Designing a minibinder against a nucleoside triphosphate pyrophosphatase

The target is a nucleoside triphosphate pyrophosphatase from Actinomycetota, possibly a single domain of it.

Target sequence: MSGIKDRLILASGSPQRFSLLVQAGFEPEVRVPEVDESILVGESANSLVERLSVKKLDAVINVGECGVAADTVVSINEKILGKPGTPEIALEMLQTLSGVTHQVITGVALSGPKGRRSLIVATQVKWRDLTKEEIVNYIQTGEPLDKAGGYGIQGGGKNFVVSYEGSFDNIVGLPVDEVISCLNELGCDCSK

Starting binder: QRRIDIDDEEIREILERIKEAKARGDIEEFYRLLRELYKILKRNAGGFSDEEVKAISMDIVNRV

Modelled complex:
């Protein structure tokens, strides 16, 4: 049977996650989940991304379907850095990240014929020291305002990174190699 | 790393269609066009490695 594969449901509105999967050879069907993404009082980064990725998948997936959902945060010194929303908050976040190592943490929830899986993937990211001028210029691009931790790794943030340990795709938005491995284990034949 | 010419008529046309689909909230068309963008970049990427094409594609995606 040529060309017939299991459909992959992407429970995310992220163009980056969609494009990562397309580049990996999938043809994902997008189902955008509408869930409350509020952080629970005292919740760790790991608990948050695990809970939200599961919640997002559950919102759109039907039993037996092959699907993936994710939730990504930036974490430094056990503090979760969300989307800044304003230039003032972006300045504070970028100054916090300047010259130090932080984590990009993604929770991934997966479904397939053989059941469900949940995993957490962390990538360590080290930044060089940034001047205030560099930070202000970056904020003026508008890019930081809608990104976790106030930066995009493939945009202006590319020039801030000295090194990383772990999955680069995880920094972009989805740890694709781990997703592929789990989909195979769950009995999904989605890749072309 | 070489750059694909983003002033290419085919690439410029699909980028405008992507922006229009996004602006009107046409989710199905938006993702269909993102998939088509990748195919166009692969066809127009003579001399670039697969990894170079992926990087160029994602750079464009980050801007839409």
């Amino acid at each position: 049977m040529s060309g017939i594969k299991d459909r992959l449901i992407l429970a995310s509105g992220s163009p980056q996650r969609f494009s990562l999967l397309v580049q990996a050879g999938f043809e994902p069907e997008v189902r955008v989940p509408e869930v409350d993404e509020s952080i629970l009082v005292g919740e760790s980064a790991n608990s948050l991304v695990e809970r939200l990725s599961v919640k997002k998948l559950d919102a759109v997936i039907n039993v037996g379907e092959c699907g993936v959902a994710a939730d990504t945060v930036v974490s430094i010194n056990e503090k979760i850095l969300g989307k800044p929303g304003t230039p003032e908050i972006a300045l504070e976040m970028l100054q916090t990240l300047s010259g130090v190592t932080h984590q990009v943490i993604t929770g991934v929830a997966l479904s397939g014929p053989k059941g469900r899986r949940s995993l957490i993937v962390a990538t360590q990211v080290k930044w060089r020291d940034l001047t205030k001028e560099e930070i202000v210029n970056y904020i003026q691009t508008g890019e930081p305002l809608d990104k976790a931790g106030g930066y995009g790794i493939q945009g202006g943030g590319k020039n801030f990174v000295v090194s990383y340990e772990g999955s680069f795709d995880n920094i972009v938005g989805l740890p694709v190699d781990e997703v592929i491995s789990c989909l195979n284990e769950l009995g999904c034949d989605c890749s072309k | 790393q070489r750059r694909i010419d983003i002033d290419d008529e085919e690439i410029r046309e699909i980028l405008e269609r992507i922006k229009e689909a996004k602006a009107r909230g046409d989710i199905e068309e938006f993702y269909r066009l993102l998939r088509e963008l990748y195919k166009i970049l692969k066809r127009n990427a003579g001399g670039f490695s697969d990894e170079e094409v992926k990087a160029i594609s994602m750079d464009i995606v980050n801007r839409v």

All structures and binding effects here are computed predictions, not laboratory measurements.

Would mutating the binder's arginine 35 to lysine and lysine 54 to isoleucine give a firmer hold on the target? No, the predicted hold is far weaker. Arg35, in helix 2, rests on target Phe18 and hydrogen-bonds to the backbone of Pro28, while Lys54, in helix 3, lies against target Gln23 and bonds to it through its own backbone. The mutant has no reliable pose, and either change could be responsible. The starting design remains the incumbent, the best so far, on which the next is built.

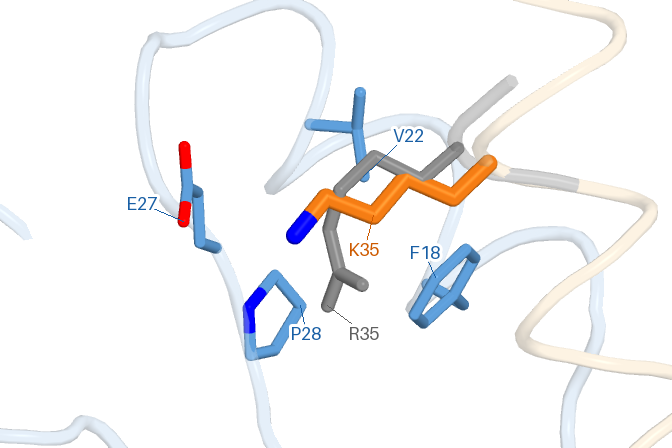
Arginine 35 to lysine near target Phe18 and Pro28, with the old side chain in gray, the new one in orange and the target's residues in blue. In every panel, a dashed line is a polar contact in that particular model; the discussion ignores those that don't recur across predictions.

Is leucine 34 to valine, with asparagine 62 to serine, an upgrade over the incumbent? No, it is a large predicted downgrade. Leu34 in helix 2 covers target Pro15 and Phe18, and Asn62 in helix 3 hydrogen-bonds to target Gln16. Both replacements are shorter and may fall short of these partners, but no dependable pose emerges to confirm it.

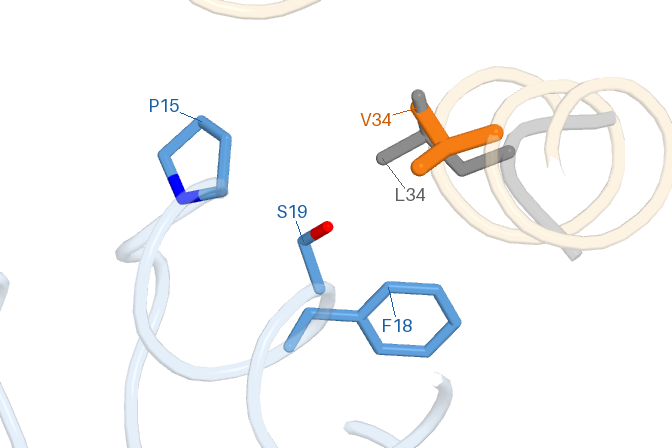
Leucine 34 to valine beside target Pro15, Phe18 and Ser19.

Does arginine 35 to glutamate, with methionine 58 to phenylalanine, hurt binding? Yes, predicted binding suffers badly, and the binder's placement becomes uncertain. Met58, in helix 3, nestles among target Gln16, Ser19, Leu20, Gln154 and Val172. A rigid ring may not fit where that flexible chain does, although the charge reversal at position 35 could also be the cause.

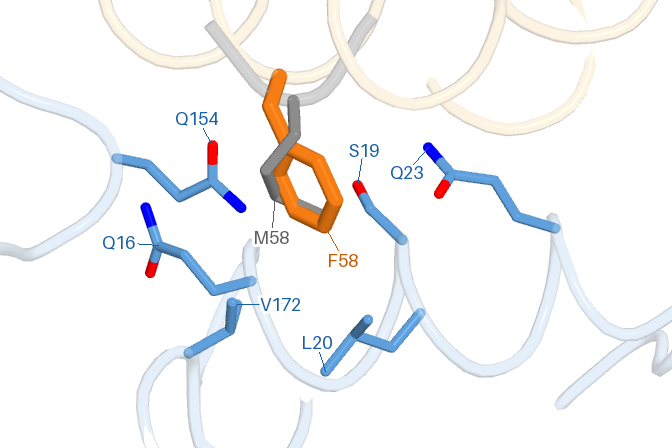
Methionine 58 to phenylalanine among target Gln16, Ser19, Leu20 and Gln154.

Would valine 61 to phenylalanine make the binder hold more firmly? No, it is expected to hold far less firmly. Val61, near the end of helix 3, sits against target Pro15 and Ser19. This mutation alone leaves no trustworthy pose, suggesting that the space is too tight for an aromatic ring.

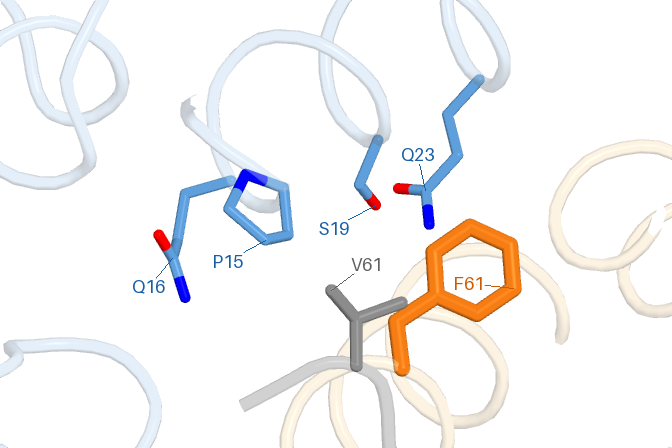
Valine 61 to phenylalanine near target Pro15, Gln16 and Ser19.

Is glutamate 52 to arginine, with aspartate 59 to glutamate, an upgrade? Yes, it is a predicted upgrade and becomes the incumbent. Both sit in helix 3, where position 52 makes no lasting target contact before or after. Asp59 only grazes target Gln154, whereas the longer Glu59 forms a salt bridge with target Lys158. Binder Met58 also trades Leu20 and Val172 for Gln23. The salt bridge is a plausible explanation, but neither mutation is tested alone.

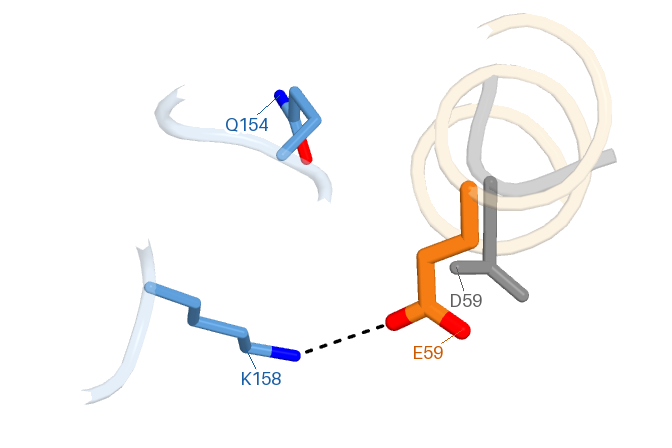
Aspartate 59 to glutamate near target Gln154 and Lys158.

Does tyrosine 31 to histidine, with serine 49 to proline, harm binding? Yes, predicted binding suffers. Tyr31, in helix 2, touches target Gly13, Phe18 and Val30 and hydrogen-bonds to the Gly13 backbone. The shorter histidine keeps Phe18 and Val30 but loses Gly13. Loop position 49 stays clear of the target with either residue, so the lost reach at 31 is the likelier, though unproven, cause.

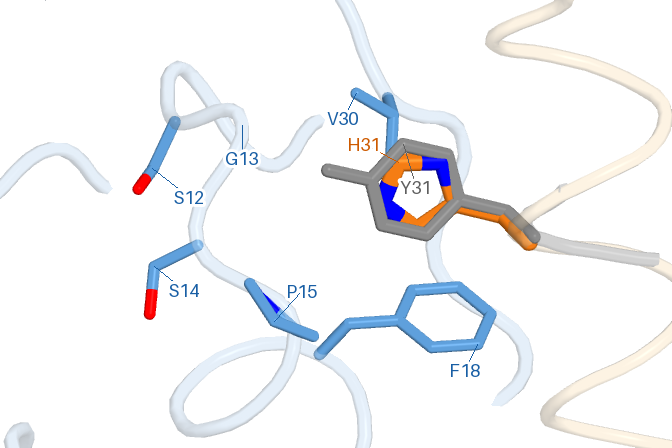
Tyrosine 31 to histidine near target Gly13, Phe18 and Val30.

Would lysine 54 to leucine tighten the hold? No, the modelled hold is much looser, with no convincing pose. Lysine's long, charged chain lies along target Gln23, and a branched, purely nonpolar one may suit that polar neighbor poorly.

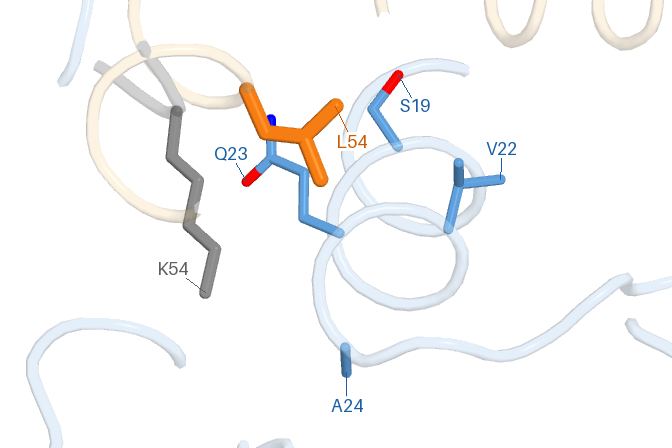
Lysine 54 to leucine near target Gln23, with the variant laid onto the earlier design's pose.

Is valine 61 to threonine an upgrade over the incumbent? No, it is predicted to be a sideways move, so valine stays. Threonine has nearly the same shape and keeps target Pro15 and Ser19. It adds contact with Gln16 and a hydrogen bond to Ser19, while binder Met58 regains Leu20. The new bond may merely repay the cost of taking a hydroxyl out of water.

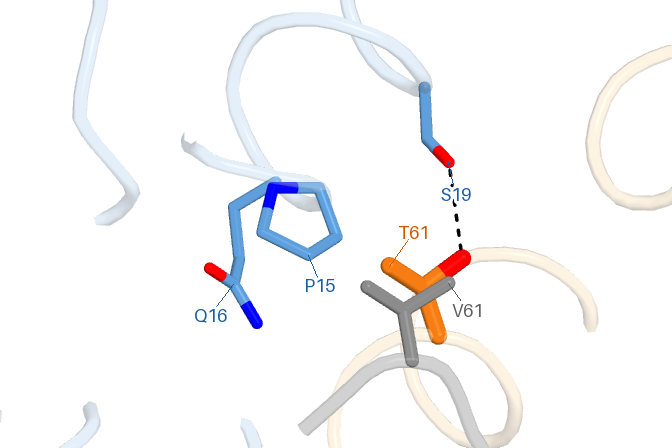
Valine 61 to threonine beside target Pro15, Gln16 and Ser19.

Does tyrosine 31 to histidine, with arginine 35 to glutamate, hurt binding? Yes, predicted binding drops sharply, and no clear pose remains. The original residues both touch target Phe18 and bond to the target's backbone, at Gly13 and Pro28 respectively. Disturbing these neighbors together may loosen helix 2, though their shares cannot be separated.

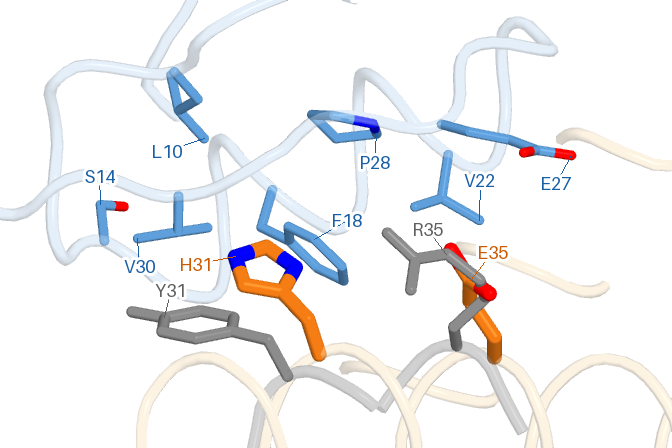
Tyrosine 31 to histidine and arginine 35 to glutamate near target Phe18, Pro28 and Val30, laid onto the earlier design's pose.

Would lysine 54 to threonine give a firmer grip? No, the predicted grip is far weaker, again without a reliable pose. Threonine is polar, so polarity alone is not enough beside target Gln23. Lysine's length or charge probably matters, since isoleucine, leucine and threonine all lack both.

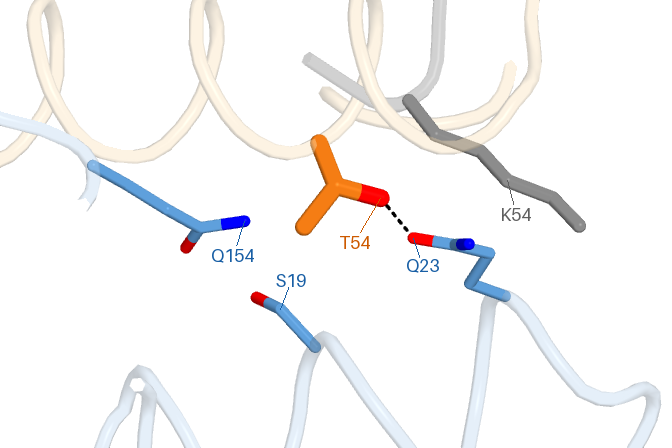
Lysine 54 to threonine near target Ser19, Gln23 and Gln154.

Is phenylalanine 30 to tyrosine, with valine 61 to isoleucine, an upgrade? No, it is a steep computed downgrade. Position 30, in helix 2, rests on target Pro15 with either ring, but Ile61 only brushes the Pro15 and Ser19 that valine sits against. The extra carbon may spoil a close fit, although the tyrosine hydroxyl could contribute too.

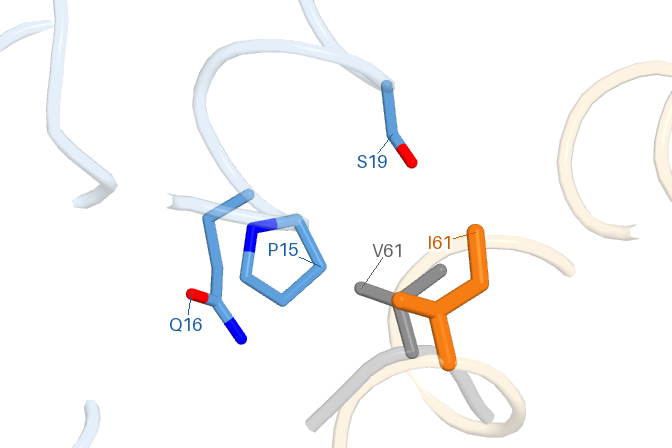
Valine 61 to isoleucine near target Pro15, Gln16 and Ser19.

Does serine 57 to asparagine hurt binding? No, it is predicted to help greatly, and this design becomes the incumbent. Both residues hydrogen-bond from helix 3 to target Gln23. Binder Met58 regains target Leu20, while Lys54 loses its backbone bond to Gln23. The longer amide may meet Gln23 at a better angle, but the contacts do not fully explain so large a gain.

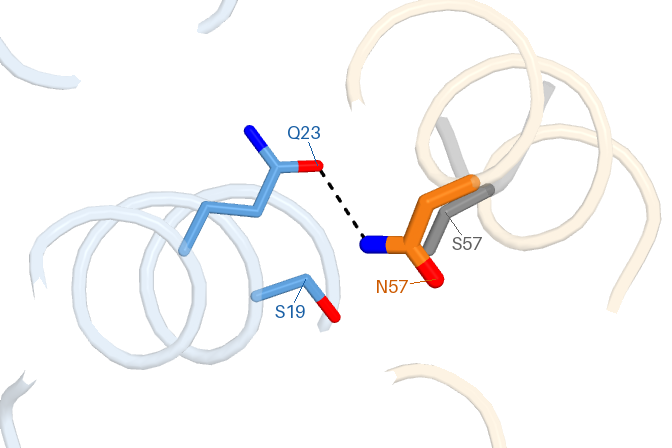
Serine 57 to asparagine beside target Ser19 and Gln23.

Would tyrosine 31 to alanine, with tyrosine 38 to histidine, make the hold firmer? No, the expected hold is far weaker, and the pose is unresolved. Alanine removes the ring that spans target Phe18 and Val30 and the hydroxyl that can reach Gly13. Histidine shrinks the helix 2 ring lying on target Val22 and Gln23. Either loss could account for the result.

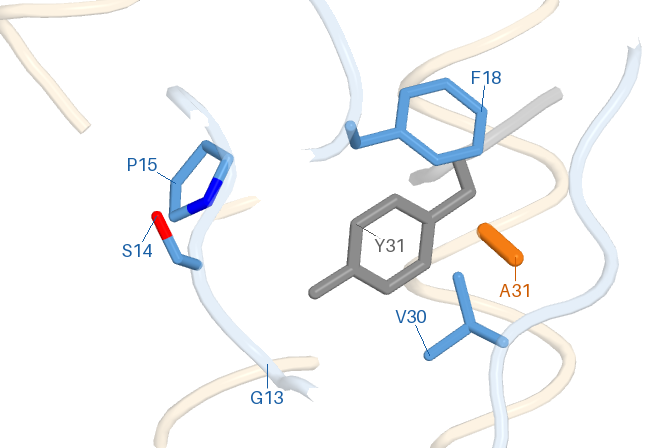
Tyrosine 31 to alanine near target Gly13, Phe18 and Val30.

Is arginine 35 to alanine, with asparagine 62 to alanine, an upgrade? Yes, it is a predicted upgrade and the new incumbent. Ala35 still touches target Phe18 but gives up the Pro28 bond. Asn62, which by now bonds to target Glu143, loses that bond as alanine but keeps contact with Gln154. Binder Val61 gains target Gln16. Both bonds appear dispensable, and alanine's preference for helices may explain the benefit, though neither mutation can be credited alone.

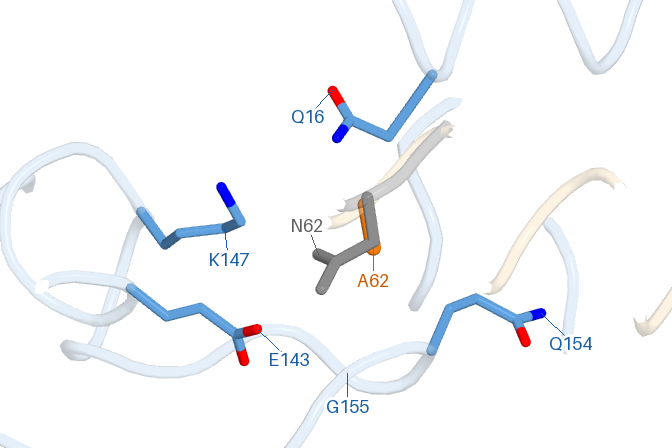
Asparagine 62 to alanine near target Gln16, Glu143 and Gln154.

Does leucine 34 to phenylalanine, with alanine 35 to leucine, harm binding? Yes, predicted binding suffers severely. Phe34 keeps target Pro15 and Phe18, and Leu35 extends beyond Phe18 to Val22 and Glu27. Wider contact is not necessarily better: the added bulk may crowd Phe18 or bring a nonpolar chain too near the charged Glu27.

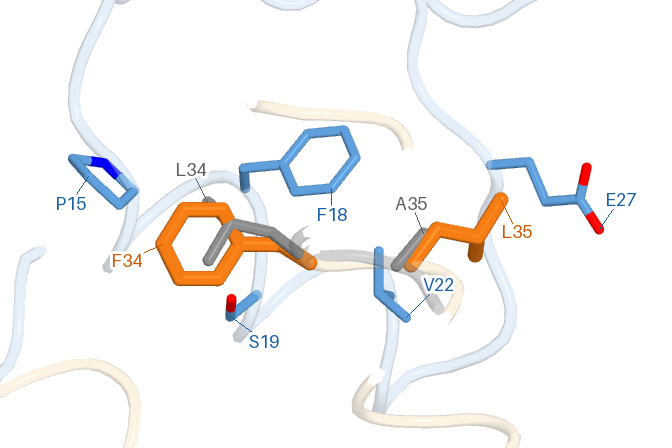
Leucine 34 to phenylalanine and alanine 35 to leucine near target Pro15, Phe18, Val22 and Glu27.

Would isoleucine 27 to methionine, with serine 49 to proline, strengthen the hold? No, the predicted hold is about as firm as before, and neither mutation is kept. Position 27 in helix 2 and loop position 49 have no persistent target contact in either form. Binder Val61 loses target Gln16, at no apparent cost.

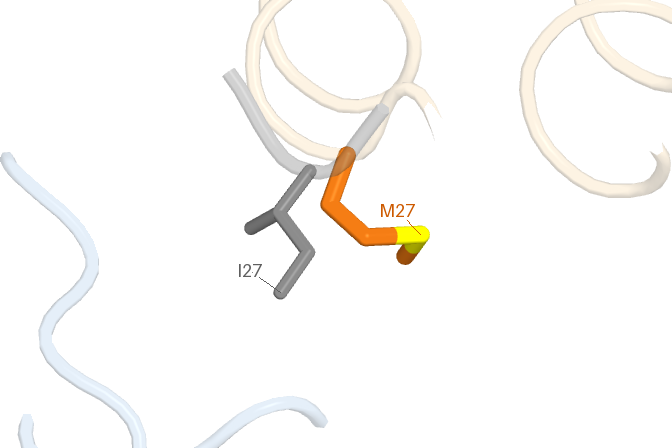
Isoleucine 27 to methionine, with no target residue close enough to draw.

Is valine 61 to alanine an upgrade? No, it is a large modelled downgrade. Alanine loses target Pro15, Gln16 and Ser19, while binder Glu59 loses its bridge to Lys158 and Ala62 leaves Gln154. Valine seems to seat this whole end of helix 3, and only similarly sized threonine has matched it.

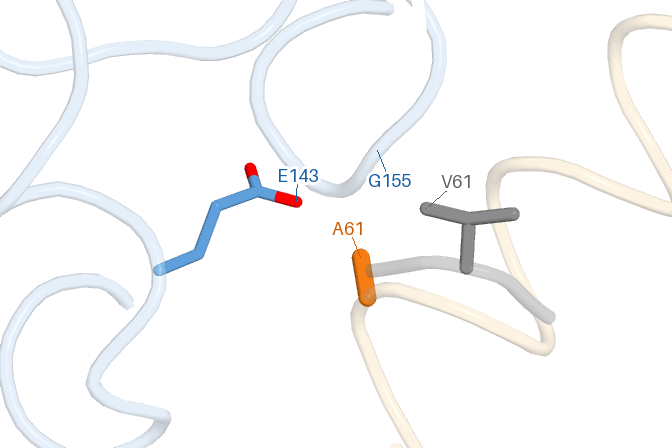
Valine 61 to alanine near target Glu143 and Gly155, with the old binder laid onto the new pose.

Does aspartate 8 to alanine, with arginine 12 to valine, hurt binding? No, the predicted effect is essentially neutral, and the incumbent stands. Position 8 lies in a loop and position 12 in helix 1, and neither engages the target before or after.

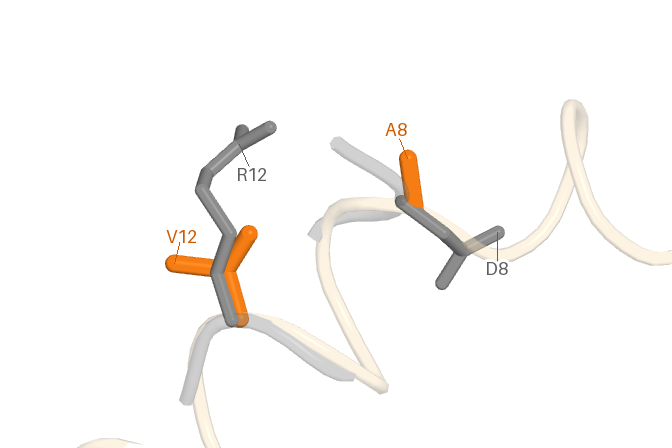
Aspartate 8 to alanine and arginine 12 to valine, with no target residue close enough to draw.

The best design carries arginine 35 to alanine, glutamate 52 to arginine, serine 57 to asparagine, aspartate 59 to glutamate and asparagine 62 to alanine. It is predicted to bind far better than the start, with a confidently modelled interface.

Final binder: QRRIDIDDEEIREILERIKEAKARGDIEEFYRLLAELYKILKRNAGGFSDERVKAINMEIVARV

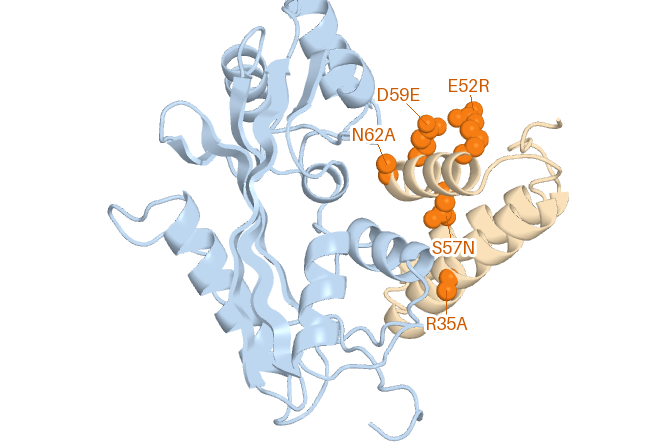
The final complex, with the target in pale blue, the binder in pale orange and the side chains that differ from the start as orange spheres.

Against this target, the predictions favor a close fit from helices 2 and 3. In helix 2, they favor Phe30 and Leu34 over target Pro15, Tyr31 spanning Gly13, Phe18 and Val30, a small Ala35 beside Phe18, and Tyr38 on Val22 and Gln23. In helix 3, they favor a long Lys54 and the Asn57 amide at target Gln23, a flexible Met58 near Ser19 and Leu20, Glu59 reaching Lys158, a valine-sized residue at 61 and a small Ala62 by Gln154. Single mutations support the choices at 54, 57 and 61, while the others rest on paired changes.

The predictions discourage shorter, uncharged residues at binder position 54, much larger or smaller ones at 61 and, less certainly, shortening Tyr31 or adding bulk at 34 and 35. The changes tried at 8, 12, 27 and 49, away from the interface, offer no predicted gain.